Client: A glutamate on a strand of the Desulfurella copper chaperone meets three side chains of my starting nanobody.

Target: MRVYVSGMSCQHCKIAVEKAFLAIEGVESVNVNLEDAYADVILKSKVEDKKFSDALVDTAYEVVKIEK

Nanobody: QVQLVESGGGVVQPGRSLRLSCAASGFTGRLYDVGWYRQAPGKQRELVARISLVRDRINYADSVKGRFTISRDNSKNTMYLQMNSLKPEDTAVYYCAALIERSNGKVRYHWGQGTQVTVSS

Co-folded model of the target and the binder:
Amino acid sequence: MRVYVSGMSCQHCKIAVEKAFLAIEGVESVNVNLEDAYADVILKSKVEDKKFSDALVDTAYEVVKIEK
Amino acid sequence: QVQLVESGGGVVQPGRSLRLSCAASGFTGRLYDVGWYRQAPGKQRELVARISLVRDRINYADSVKGRFTISRDNSKNTMYLQMNSLKPEDTAVYYCAALIERSNGKVRYHWGQGTQVTVSS
């Protein structure tokens, strides 16, 4: 699945978003593309889309679209 | 073609104010957010302020909270950054940017050319 995230501008931002998504139960891997503003997420079990938005709620980053 | 043009940069003394403008033209597609980013020499680009158009939220970098204000004027298709109480560490090239979904479904940031802000005594 591909999760589009606004507010990412640097490698530090990439690492922060990767860590936040990897902490979600059922997420196997996360690979952020800064240029195109998305995270490619591989799941090992079902995860509700809301979990990704919730993971960033207290940050400057925001999930704007999820593409499955 | 989407074009973003920054203006309002300059050289100012610490404690003074500047107002940056970002004029947008050629918008085609869905706009998700608009914002200001900055890059100092030898450093990575960082978020300064953004407006989410999807969730109607404004976010600021911690280093600028209480000093900087982002705003939009939809009638002029223009975004602003009011920068008060400027510090030498605010010295950077400031970029406006917009996150846009094109008709083919691709989402990408579009960037302006940048405007230099220098804060020195």

Consultant: That is target E62, reached by the nanobody's R50, S52 and R55. I'll mark target residues as such; the rest are the binder's. All structures and binding effects here are computed, not measured.

Client: What does E101D/V107W do in CDR3?

Consultant: Predicted affinity decreases. E101 originally forms a salt bridge with target K65, and V107 rests against target Y4. A shorter acid or bulky indole may fit poorly, but the variant has no reliable pose.

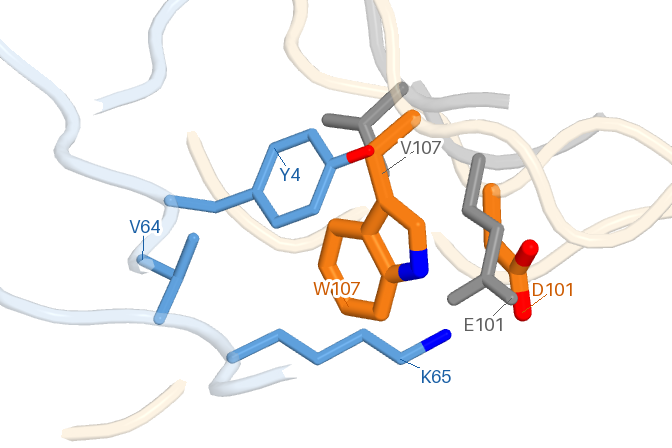
E101D/V107W near target Y4, V64 and K65, with old side chains gray, new ones orange and target residues blue. Dashes in these pictures mark polar contacts in a single prediction; the text follows the consensus of the predictions, so the two can differ.

Client: And R50M/N59V in CDR2?

Consultant: It is predicted to be tolerated, without gain, so it isn't kept. Methionine gives up hydrogen bonds to target S6 and A60 and the salt bridge to target E62. Compensation may come from V59 against target A60 and R57 bonding to the target T59 backbone.

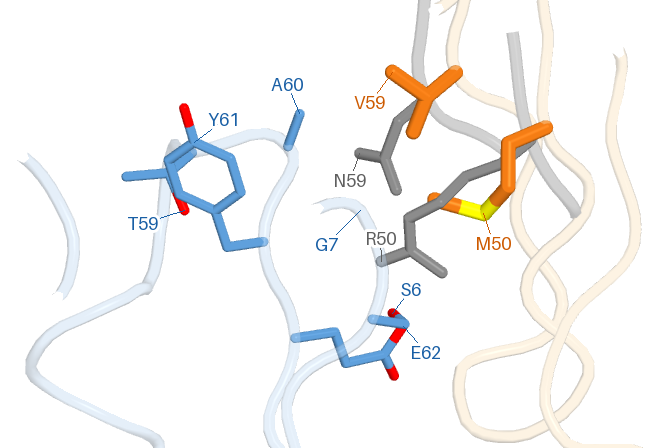
R50M/N59V near target S6, T59, A60 and E62.

Client: What about Y32W/N59Y, spanning CDR1 and CDR2?

Consultant: Predicted affinity holds level, and the starting design stays. Tryptophan covers target V64 as tyrosine does, while position 59 still only grazes the target.

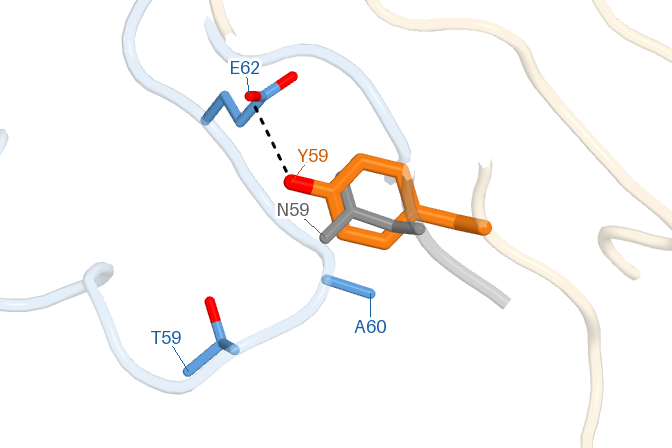
N59Y beside target T59, A60 and E62.

Client: D33H/E101W, in CDR1 and CDR3?

Consultant: This pair is predicted to weaken binding. It removes the acids that engage target S6 and K65. With no trustworthy pose, either swap could be responsible.

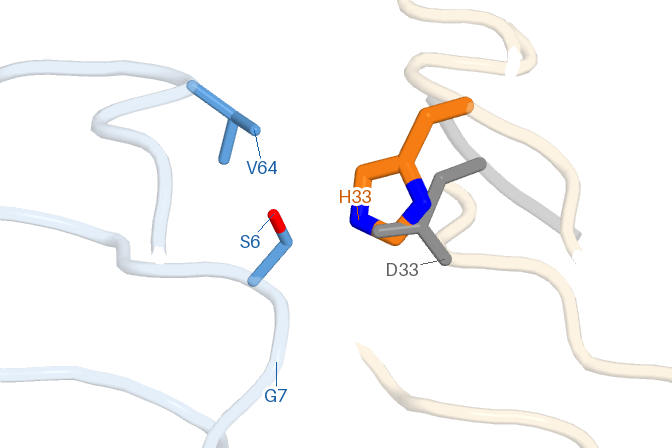
D33H beside target S6, G7 and V64.

Client: How does R50K/V107M fare?

Consultant: Modelled binding is about unchanged, so neither swap carries forward. Lysine preserves the bonds to target S6 and E62, and methionine reaches beyond target Y4 to target V64 and K65. Extra contact brings no evident benefit.

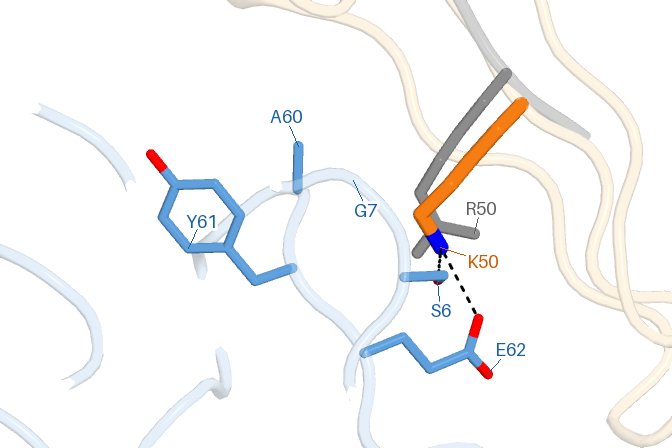
R50K near target S6, G7 and E62.

Client: And D33R/L99F, in CDR1 and CDR3?

Consultant: The variant is less likely to bind, by the model. Both original residues touch target S6, so larger ones may crowd it, though their placement is uncertain.

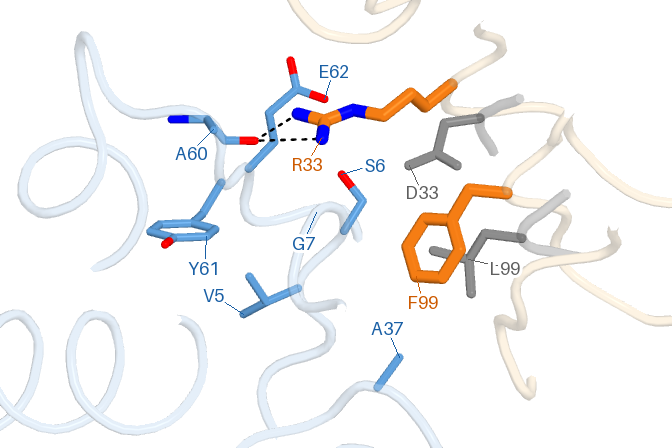
D33R/L99F around target S6, G7 and E62.

Client: What happens with Y32M/N59F?

Consultant: Predicted affinity increases, making this the working design. M32 retains contact with target V64, F59 skims target E62, and the G105 backbone bonds to target K65, although D33 approaches the like-charged target E62. That backbone bond also appears in two neutral variants, so the contacts don't readily explain the gain.

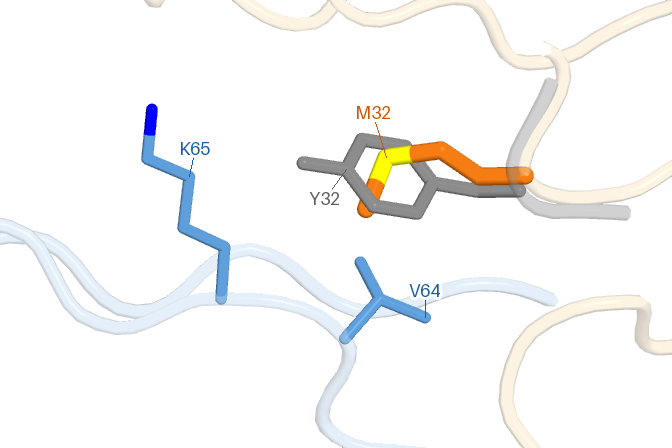
Y32M beside target V64 and K65.

Client: From there, E101Y alone?

Consultant: It is predicted to be severely damaging. Tyrosine cannot form the salt bridge to target K65, and no dependable pose emerges, suggesting that this charge pair matters.

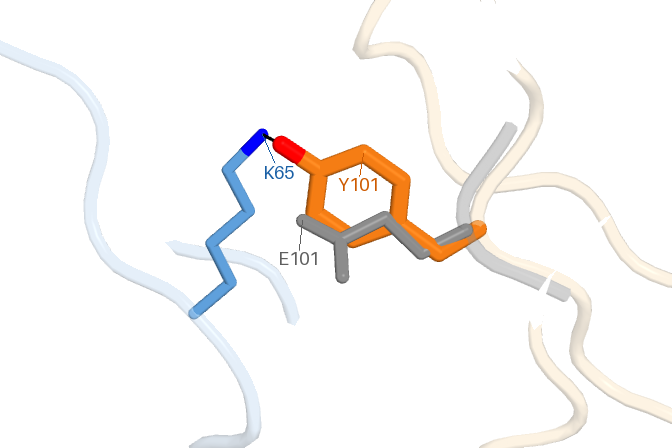
E101Y beside target K65.

Client: G105N/V107Y, both in CDR3?

Consultant: Predicted affinity falls sharply. Glycine's flexibility may enable its bond to target K65, and tyrosine may be too bulky beside target Y4. Without a credible pose, both remain guesses.

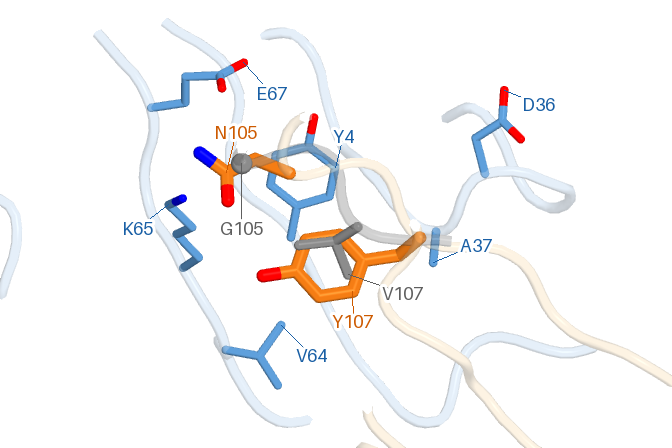
G105N/V107Y near target Y4, V64 and K65.

Client: What about Y109R, further along CDR3?

Consultant: It is predicted to strengthen binding greatly, and joins the working design. Tyrosine's hydrogen bond to the target G7 backbone gives way to bonds with the backbones of target M8 and L34, while contact with target A37 persists. Arginine's reach and multiple donors probably suit those carbonyls. K106 also gains a salt bridge to target E67, as R108 loses one to target D36.

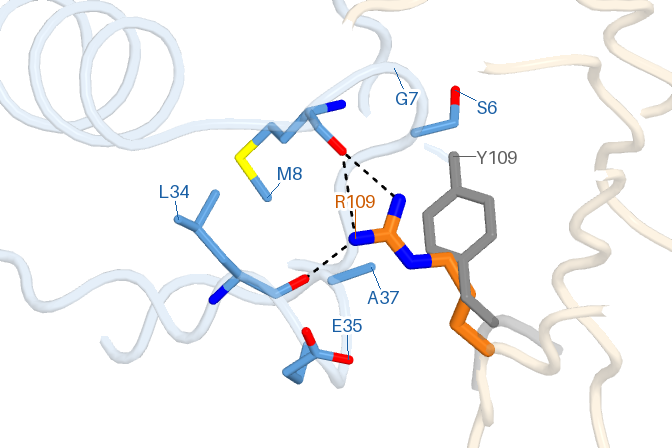
Y109R among target G7, M8, L34 and A37.

Client: And S52H/V54I in CDR2?

Consultant: Binding is much less likely, by the model. Histidine gains a bond to the target V63 backbone but loses serine's to target E62. I54 only brushes target V64 and M32 leaves it, so the larger residues may displace their neighbors.

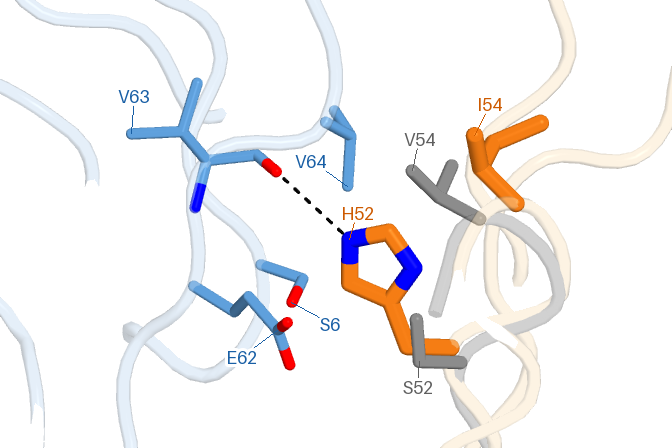
S52H/V54I against target E62, V63 and V64.

Client: How about K106R/V107I in CDR3?

Consultant: Expected affinity drops. Arginine keeps the charge but loses the salt bridge to target E67, and M32 leaves target V64. I107's added contact with target K65 apparently cannot compensate.

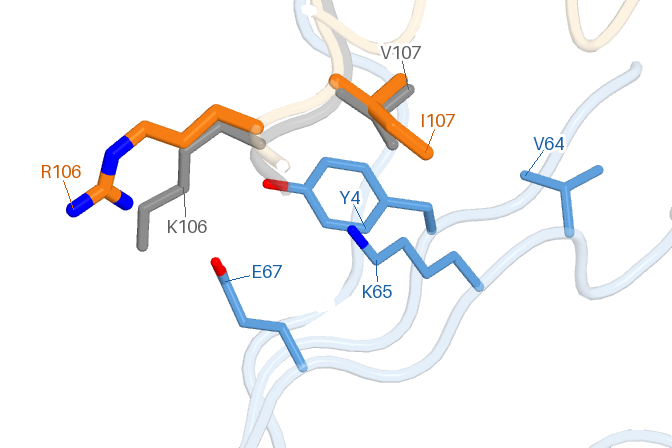
K106R/V107I near target Y4, K65 and E67.

Client: S52H/V107W?

Consultant: Together they are predicted to weaken binding substantially. Rings replace small residues facing target E62 and Y4. Crowding is plausible, but the complex cannot be placed reliably.

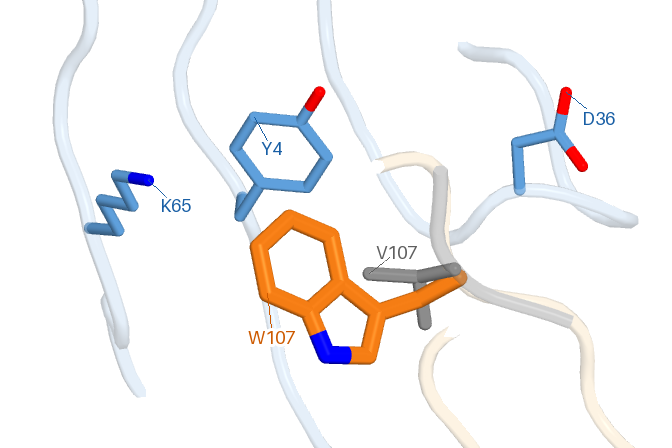
V107W near target Y4, D36 and K65, with the old binder overlaid on the new pose.

Client: And K106P/V107I?

Consultant: That is predicted to be damaging. Proline cannot pair with target E67, and M32 again loses target V64. These losses seem to outweigh R55's new bond to the target V63 backbone.

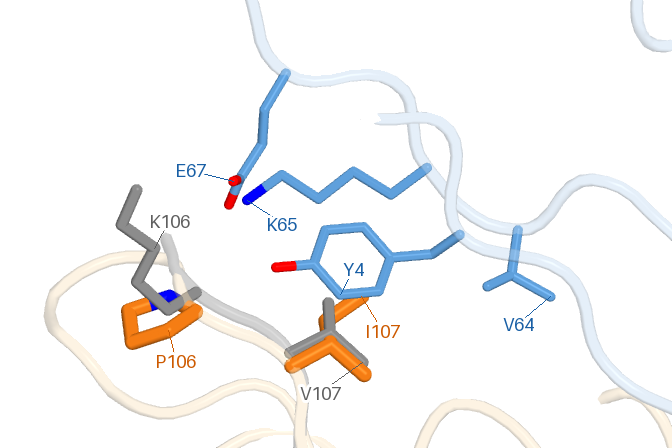
K106P/V107I near target Y4, K65 and E67.

Client: What does R50E do?

Consultant: Predicted affinity decreases steeply. An acid replaces a salt-bridge partner of target E62, leaving no convincing pose. Since an earlier variant tolerates methionine here, repulsion is a likelier cause than lost bonds alone.

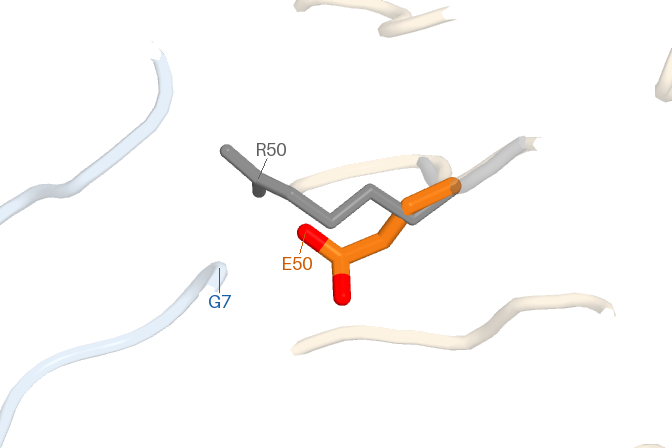
R50E near target G7, with the old binder overlaid on the new pose.

Client: V107P/R109Y?

Consultant: The model makes binding less likely. Proline still contacts target Y4, but tyrosine trades the backbone bonds to target M8 and L34 for one to target G7. Undoing the earlier arginine gain probably contributes.

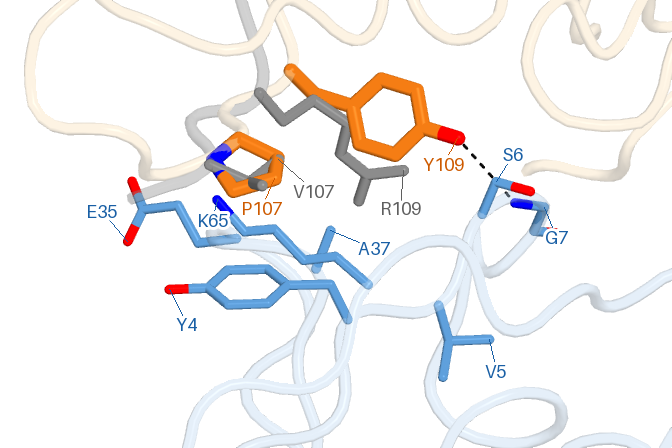
V107P/R109Y near target Y4, G7, A37 and K65.

Client: And S52N/V107I?

Consultant: This is predicted to be highly advantageous, and becomes the working design. Asparagine keeps the hydrogen bond to target E62, adds one to the target V63 backbone and nestles against target V64. Its amide seems to combine what serine and histidine each offer. I107 stays on target Y4, and neither swap is tested alone, so the credit stays with the pair.

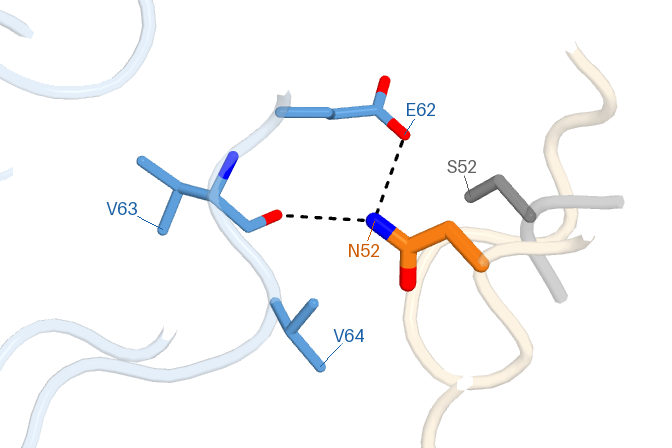
S52N against target E62, V63 and V64.

Client: What about D33E/N52S?

Consultant: Modelled binding weakens greatly. The swaps remove that amide and lengthen the acid facing target S6. No reliable pose remains; because earlier designs dock with S52, D33E is a likely contributor.

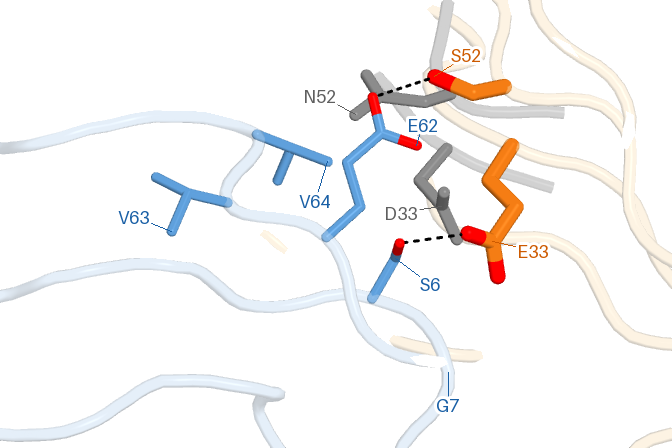
D33E/N52S near target S6, E62 and V63.

Client: Which design comes out best overall?

Consultant: Y32M/S52N/N59F/V107I/Y109R, with far higher predicted affinity than the start and a confidently modelled interface.

Its sequence: QVQLVESGGGVVQPGRSLRLSCAASGFTGRLMDVGWYRQAPGKQRELVARINLVRDRIFYADSVKGRFTISRDNSKNTMYLQMNSLKPEDTAVYYCAALIERSNGKIRRHWGQGTQVTVSS

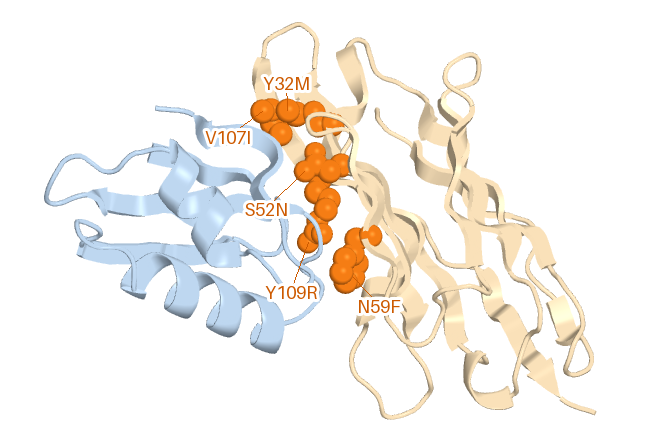
The final complex, with the target pale blue, the binder pale orange and side chains that differ from the start as orange spheres.

Client: So what does this target want?

Consultant: The predictions favor hydrogen-bond donors that reach its backbone: R109 for target M8 and L34, and N52 for target V63 as well as the target E62 side chain. They favor complementary charge, with E101 facing target K65 and a basic residue at 50 near target E62, though methionine there can be tolerated.

They also favor keeping D33 at target S6, and moderate hydrophobic side chains, M32 and I107, against target V64 and Y4. F59 lies against target A60. The evidence for those four comes only from paired swaps.

They disfavor an acid at 50 and replacing E101. Less certainly, they argue against replacing D33 or K106, histidine at 52, and large aromatic rings at 107.